The target was a response regulator from Devosia sp.

Target sequence: MTSTILILQNERLYADYVEQMFVELGFTVGGAFCTAGDAKRWLVDHEPDVAVIDAEVQDGDCIELARRLKARGVPFVVYSTVTPIGKSAHPLLSTGTFLKKPANRAALLASVTGVLDGSQA

Starting binder: MTREEKRKVLKEILKELNKELKVEAEKILEKFSIVQSFLIYIGQYKKRGKGKASPFIRKILEAVDEALKEFTGNNEEEMEDVIYSAVMKVKKER

Computed backbone of the complex, before any changes:
């Protein structure tokens, strides 16, 4: 059984790297987006098992996206250069696990598997 | 070797990577850390296929990718050191 991951990162090139890494780790990448709007549109028709999202992307913060993920029971990792202060400390974003960029692939995998395990308990 | 001296070597390699891979975001070093830049180039190398890069550049990216896969830590300066060691092994074989 392959987990489907939604990726949302501020920069296209970094999103591409994260996508390639998770493909190599055995995930199905449902989508890799650079705007919260595109991710929200994708969620209309699709249901990921887990998400890796930035705290802020090209079209603003990811608070509303986090609300939708929580409402659907989709666990997520907040993978960002921004430490958890201000908007990144927002209660809806804080329901996800924070991981600071750059993270080694083992740490990012552990964060993703950790939130997956927690949601299934 | 000092951290600044290691970073100078890594930045020189990143400039070669930029020239050879022709990544759309030409100013990667201005937007990303050294570690992030190597990760980006590894991702682009894998996405675009291996046939466009010189043998040296392919060896660099493959060595760095393998070294980071084997590294179990998550400290950015340690990741820089892992990358540096991988780069220097390839450079010495040249």
């Amino acid at each position: 059984m392959t987990s489907t991951i939604l990726i949302l990162q501020n920069e296209r090139l970094y999103a591409d790297y994260v996508e390639q890494m998770f493909v190599e780790l055995g995930f199905t990448v449902g989508g890799a987006f650079c705007t919260a709007g595109d991710a929200k549109r994708w969620l209309v028709d699709h249901e990921p098992d887990v998400a890796v999202i930035d705290a802020e992307v090209q079209d603003g913060d990811c608070i509303e996206l986090a609300r939708r993920l929580k409402a659907r029971g989709v666990p997520f990792v907040v993978y960002s250069t921004v430490t958890p202060i201000g908007k990144s400390a927002h209660p809806l974003l804080s329901t996800g696990t924070f991981l600071k960029k750059p993270a080694n692939r083992a740490a990012l995998l552990a964060s993703v598997t950790g939130v997956l395990d927690g949601s299934q308990a | 070797m000092t951290r600044e001296e290691k970073r100078k070597v890594l930045k020189e390699i990143l400039k070669e990577l930029n020239k050879e891979l022709k990544v759309e975001a030409e100013k990667i070093l201005e937007k990303f850390s050294i570690v992030q830049s190597f990760l980006i180039y590894i991702g682009q190398y894998k996405k675009r296929g291996k046939g466009k890069a010189s043998p040296f550049i392919r060896k660099i990216l493959e060595a760095v990718d393998e070294a980071l896969k084997e590294f179990t830590g998550n400290n950015e300066e340690e990741m820089e050191d892992v990358i540096y060691s991988a780069v220097m092994k390839v450079k010495k074989e040249r």

All structures were computed, and all binding outcomes were predictions from those models rather than measurements.

## Mutant 1

The binder received A25L, K31S, K46N and N74M. A25 had touched target L13, K31 and K46 had formed salt bridges with target E11 and E24, and N74 had hydrogen-bonded to the target's N104 backbone. Predicted affinity appeared far lower than that of the starting binder, which remained the working design. No reliable complex emerged, although losing two salt bridges plausibly contributed.

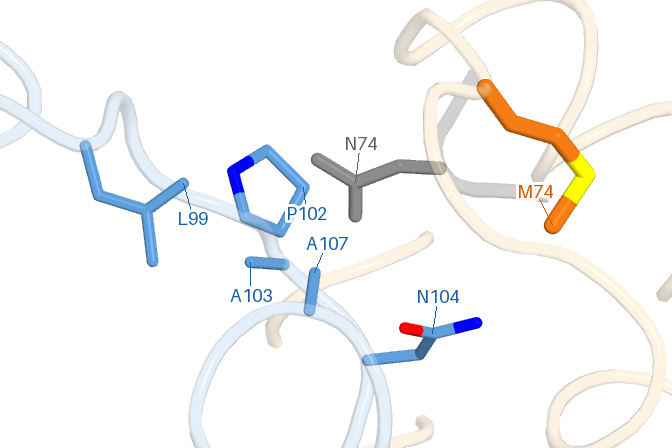
Binder N74M is shown near target A103, N104 and A107, with the old side chain gray, the new one orange and target residues blue. Each close-up shows one of several predicted models, with close polar atoms joined by dashes; the discussion ignores those that don't recur across predictions.

## Mutant 2

V23I, E30K, Q36E and F71E were combined. V23 had contacted target L13, Q36 target Y14 and P102, and the F71 backbone target N104; E30 had no stable partner. As a result, predicted affinity decreased. These contacts persisted, but binder L68 and N74 lost hydrogen bonds to target N104, suggesting a disturbed binder loop.

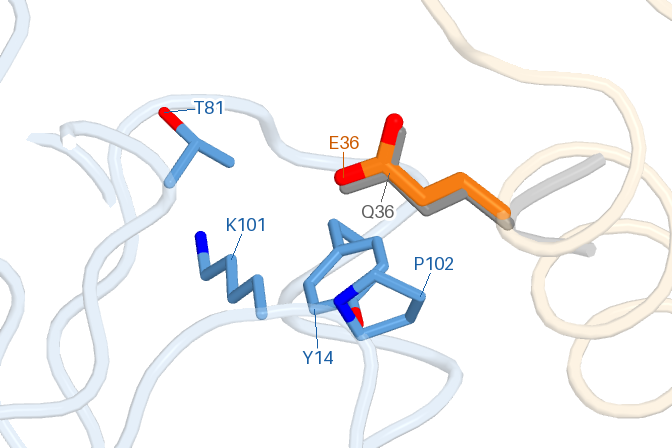
Binder Q36E is shown with target Y14 and P102.

## Mutant 3

A25F, Q44F and K47P replaced residues contacting target L13 (A25, Q44) and D16 (Q44, K47). With these substitutions, modeled affinity fell sharply. Neither phenylalanine packed well, and P47 met target Q20 instead. A hydrogen bond and a salt bridge to D16 were gone, and proline may have distorted binder helix 3.

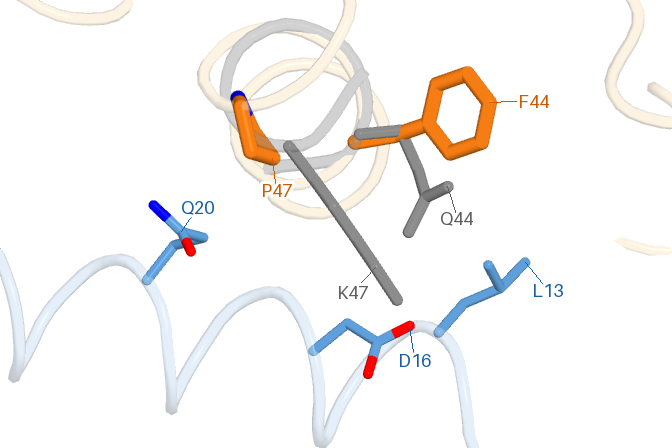
Binder K47P and Q44F are shown with target L13, D16 and Q20.

## Mutant 4

V35I, K46W and E76L altered two residues resting on target P102 (V35, E76) and the lysine paired with target E24. The predicted direction of binding was steeply downward. The P102 contacts survived, but W46 only grazed target Q20 and E24, so its bulk apparently did not compensate for the lost charge.

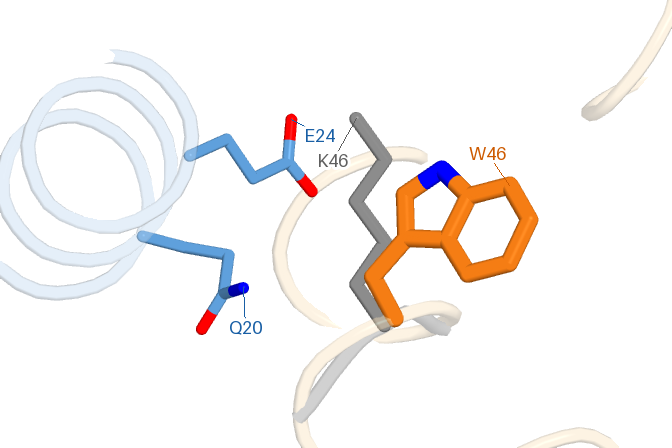
Binder K46W is shown with target Q20 and E24.

## Mutant 5

A25N, Q44E and K46A changed binder contacts with target L13, D16 and E24, respectively. Affinity seemed much lower than the working design's in the prediction. N25 left L13, A46 could form no salt bridge, and E44 placed a probably repulsive negative charge beside D16.

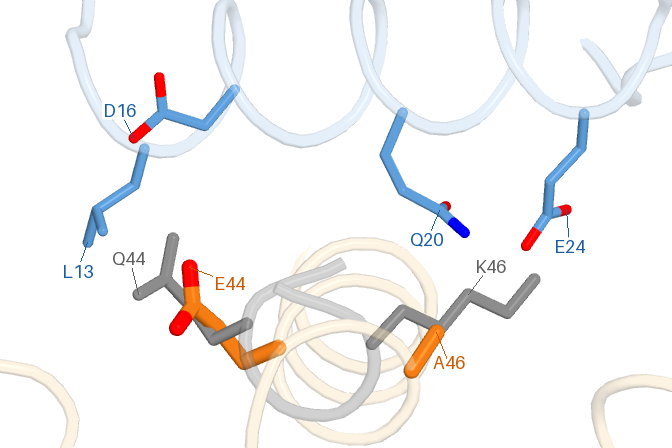
Binder K46A and Q44E are shown with target L13, D16, Q20 and E24.

## Mutant 6

K47Y replaced the lysine paired with target D16, while F71H, T72Y and N74L altered the binder loop beside target N104. Consequently, computed affinity decreased greatly. Y47 hydrogen-bonded to target E24 and Y72 reached target A106 and A110, but L74 made no lasting contact. The gains apparently did not offset losing both binder links to D16, from K47 and Q44.

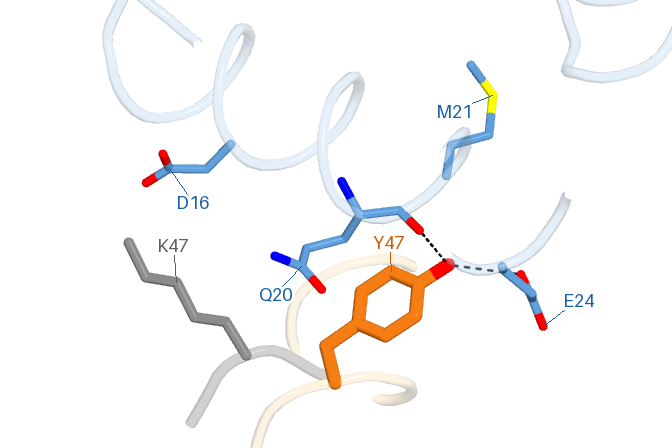
Binder K47Y is shown with target D16, Q20 and E24.

## Mutant 7

The substitutions were I28V, L68Q, K69T and E76R. I28 had touched target L13, the L68 backbone target N104, K69 target E24 and R105, and E76 target P102. This modification brought a large fall in predicted affinity. Without a dependable pose, the cause remained unclear.

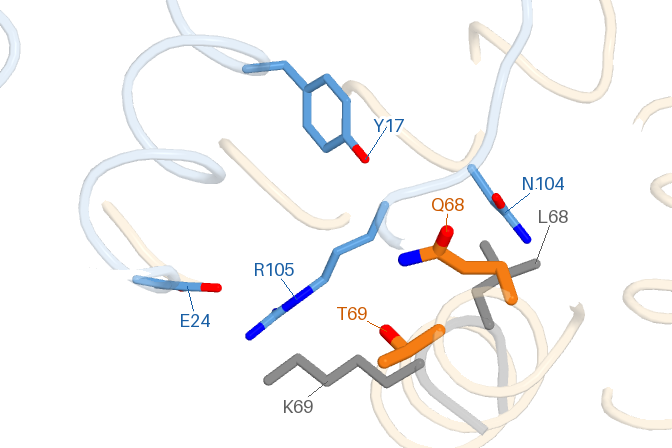
Binder K69T and L68Q are shown near target E24, N104 and R105.

## Mutant 8

L17I, A25V, I40V and N74L were introduced. Binder L17 had no steady partner, A25 and I40 had touched target L13, and N74 had bonded to the target's N104 backbone. Predicted binding moved strongly downward. Both valines kept their packing, but L74 disengaged and binder I28, K69 and G73 lost contacts, perhaps reflecting loosening across the interface.

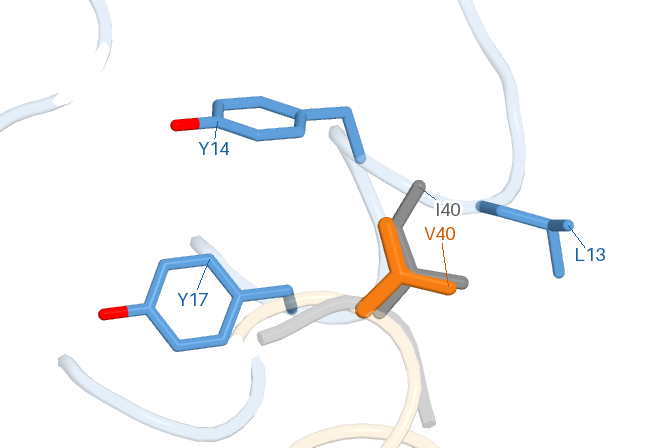
Binder I40V is shown with target L13, Y14 and Y17.

## Mutant 9

K31N and F32A replaced residues contacting target E11, and F71T and M79N replaced residues contacting target N104. The mutant's modeled affinity appeared far below the working design's. No credible pose was obtained; removing a salt bridge and three large nonpolar side chains may have undermined both interface and fold.

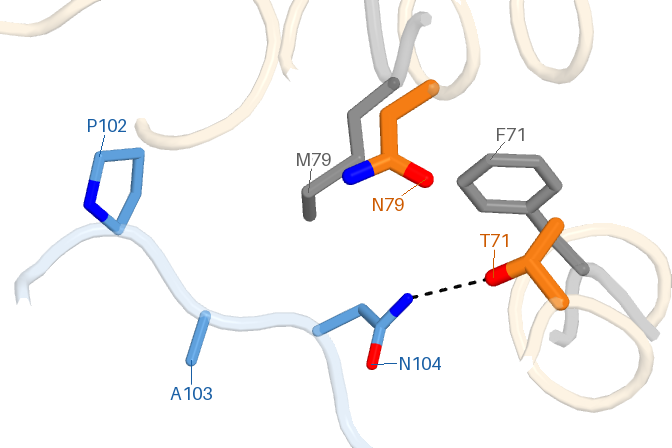
Binder M79N and F71T are shown near target P102, A103 and N104.

## Mutant 10

L39R, K46N, N74V and M79L changed residues that had contacted target Y17 (L39), E24 (K46) and N104 (N74, M79). As a result, expected affinity dropped substantially. The binder shifted, and R39 paired with E24 but approached the positive target R105. Binder V23, F32 and V35 lost their original partners, suggesting that the new pose fitted poorly.

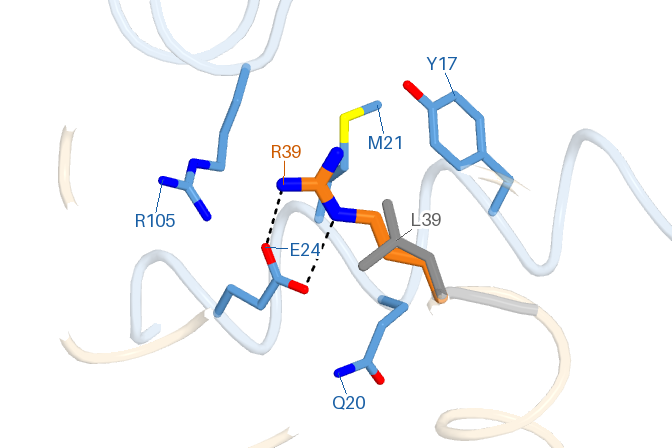
Binder L39R is shown with target Y17, E24 and R105, with the old binder laid onto the new pose.

## Mutant 11

V35M and Q36M replaced residues on target P102, while K46Y and K69R replaced both lysines paired with target E24. Through these changes, predicted affinity fell markedly. No trustworthy complex resulted, although the decline resembled those of earlier mutants lacking binder K46.

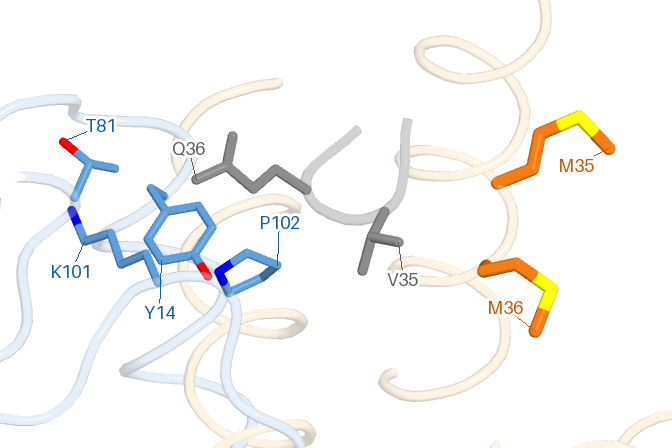
Binder Q36M and V35M are shown near target Y14 and P102, with the mutant laid onto the earlier design's pose.

## Mutant 12

L39Q, I40V and K69S were combined. L39 had touched target Y17, I40 target L13 and Y14, and K69 had paired with target E24 while lying near target R105. The predicted direction was upward, and this mutant became the working design. Q39 retained Y17 and added hydrogen bonds to target Y14 and the target's A103 backbone, while V40 preserved its packing. The amide probably satisfied polar groups that leucine could not, and S69 may have eased repulsion from R105, although no substitution was tested alone.

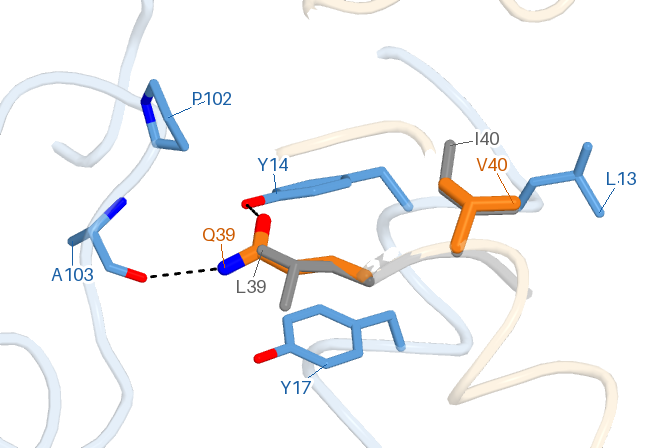
Binder L39Q and I40V are shown with target L13, Y14, Y17 and A103.

## Mutant 13

Q44E, E76F and M79H replaced residues touching target L13, P102 and P102–N104, respectively. Relative to the new working design, predicted affinity seemed much lower. F76 kept its contact, but E44 again sat near the acidic target D16 and H79 barely reached its partners. Repulsion and poorer packing were likely contributors.

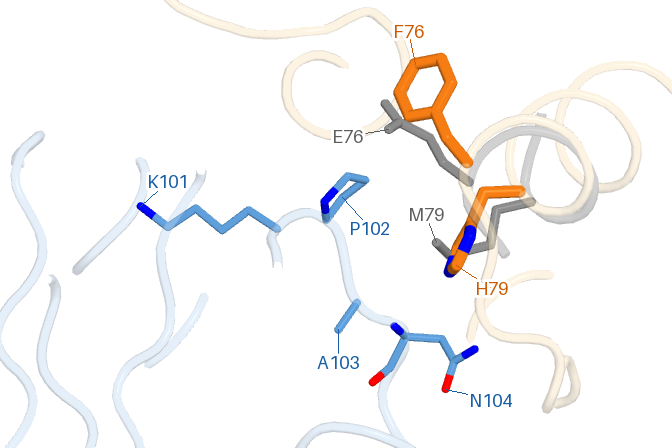
Binder M79H and E76F are shown with target P102, A103 and N104.

## Mutant 14

The binder received F32A, Q39M, Q44E and E76Y. F32 had touched target E11 and Y14, Q39 had bonded to target Y14 and A103, and Q44 and E76 had touched target L13 and P102, respectively. Computed affinity consequently decreased steeply. No pose was reliable, but methionine's inability to reproduce the glutamine's hydrogen bonds may have mattered.

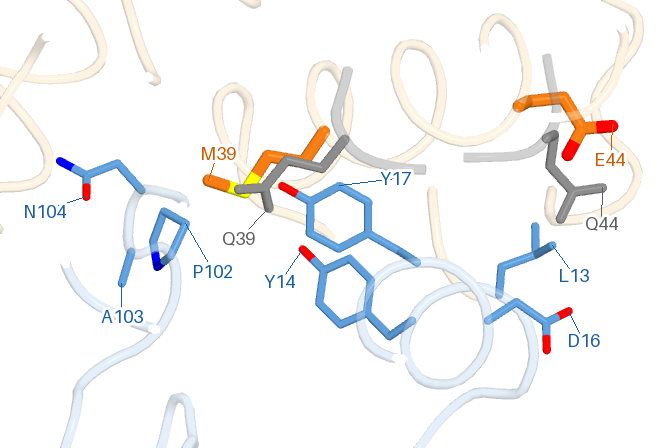
Binder Q39M and Q44E are shown near target Y14, D16 and A103.

## Mutant 15

K31F, V40Q, N74L and E76K altered contacts with target E11, L13/Y14, A103/N104/A107 and P102, respectively. With this modification, modeled affinity fell greatly. The pose was uncertain, as in both earlier mutants lacking binder K31, hinting that its salt bridge helped position the binder.

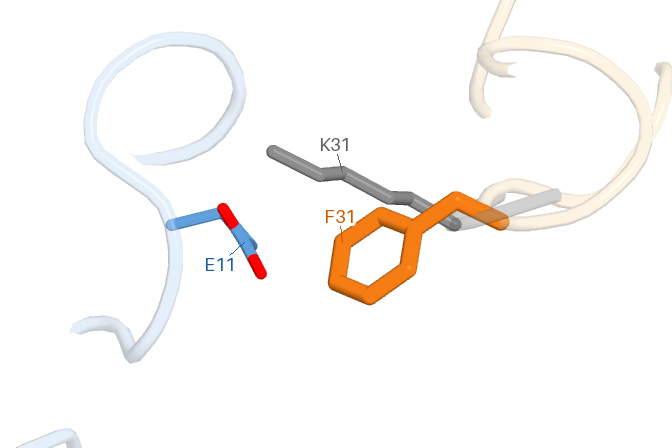
Binder K31F is shown near target E11, with the mutant laid onto the earlier design's pose.

## Mutant 16

F32M, Q39K and F71Y replaced residues contacting target E11/Y14, Y14/Y17/A103 and N104, respectively. Predicted binding went sharply downward. K39 still packed against both tyrosines but formed neither of the glutamine's hydrogen bonds, M32 lost Y14, and Y71 barely met N104. Packing alone seemed insufficient at binder position 39.

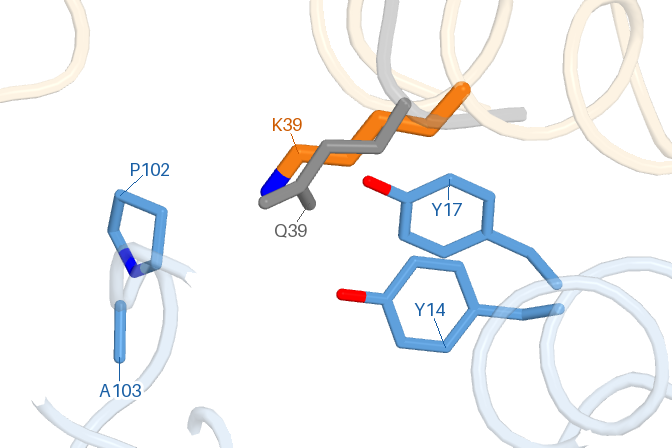
Binder Q39K is shown with target Y14, Y17 and A103.

## Mutant 17

Q44Y, L68K and E76Y changed residues touching target L13, N104 and P102, respectively. Predicted affinity appeared lower than the working design's. Y76 retained its contact, but Y44 and K68 only brushed their partners, which probably outweighed a new salt bridge between binder K47 and target E19.

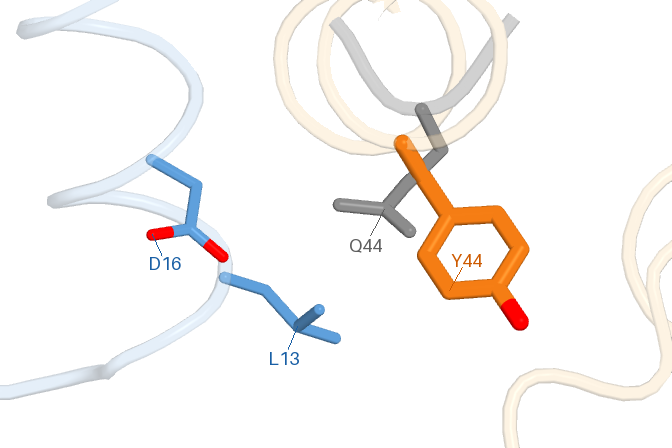
Binder Q44Y is shown with target L13 and D16.

## Mutant 18

Q36E, F71D, T72A and N74L were introduced. Q36 had contacted target Y14 and P102, F71 and N74 had hydrogen-bonded to target N104, and T72 had grazed target N104 and A106. As a result, predicted affinity increased, and this mutant became the working design. E36 and D71 kept the old contacts, L74 barely touched N104, and A72 packed on target A106 and A107. Binder L68 and E70 gained backbone hydrogen bonds to target R105 and N104, respectively, and binder I42 reached target Y17. The loop probably seated better as a whole, since Q36E and N74L had also appeared in poorer mutants.

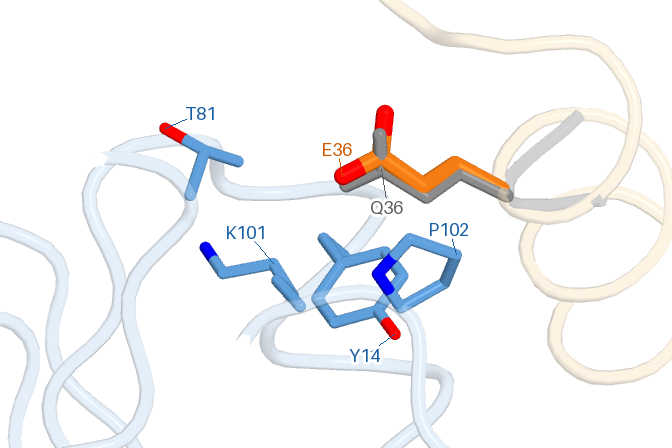
Binder Q36E is shown with target Y14 and P102.

## Mutant 19

E36D, I42F, E70Q and E76D altered contacts with target Y14/P102, Y17, N104 and P102, respectively. Through these substitutions, modeled affinity fell sharply. D36 hydrogen-bonded to Y14 and D76 paired with target K100, but F42 and Q70 disengaged, and binder Q39 lost Y14. The new polar contacts apparently did not replace those they displaced.

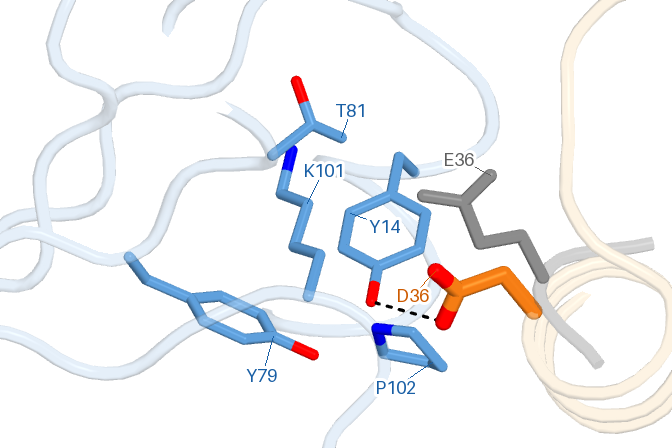
Binder E36D is shown with target Y14 and P102.

## Final design and target preferences

Mutant 18 was the best design, carrying Q36E, L39Q, I40V, K69S, F71D, T72A and N74L. It was predicted to bind far better than the starting binder, with a confidently modeled interface.

Final sequence: MTREEKRKVLKEILKELNKELKVEAEKILEKFSIVESFQVYIGQYKKRGKGKASPFIRKILEAVDEALSEDAGLNEEEMEDVIYSAVMKVKKER

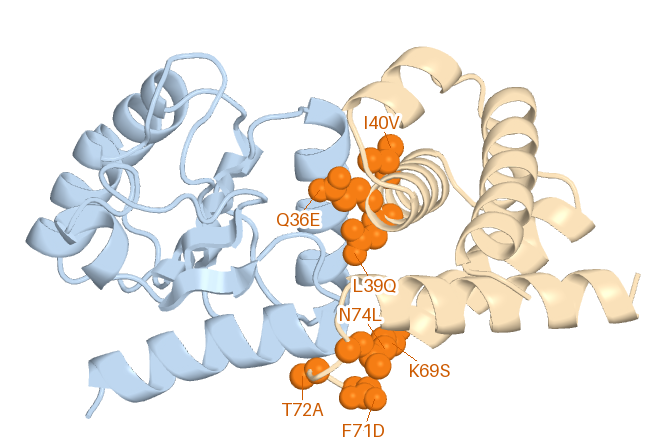
The final complex is shown with the target pale blue, the binder pale orange and side chains differing from the start as orange spheres.

Because substitutions were always combined, preferences at single positions remained inferences. The predictions favored nonpolar binder residues V23, F32, V40 and I42 against target L13, Y14 and Y17, with glutamine at binder position 39 linking target Y14 to the A103 backbone. Around this patch, they favored binder lysines 31, 47 and 46 opposite target E11, D16 and E24, respectively, and a neutral hydrogen-bonding residue at position 44. Target P102 was covered by binder V35, E36, E76 and M79. Binder residues 68–72 engaged target N104–A107 best through backbone hydrogen bonds and small side chains at 69 and 72.

The predictions disfavored removing those three lysines, placing an acid at binder position 44 beside target D16, or replacing binder F32, Q39, E76 or M79. Added aromatic bulk at binder positions 25, 42, 44 and 46 gave little or no contact and accompanied weaker predicted binding.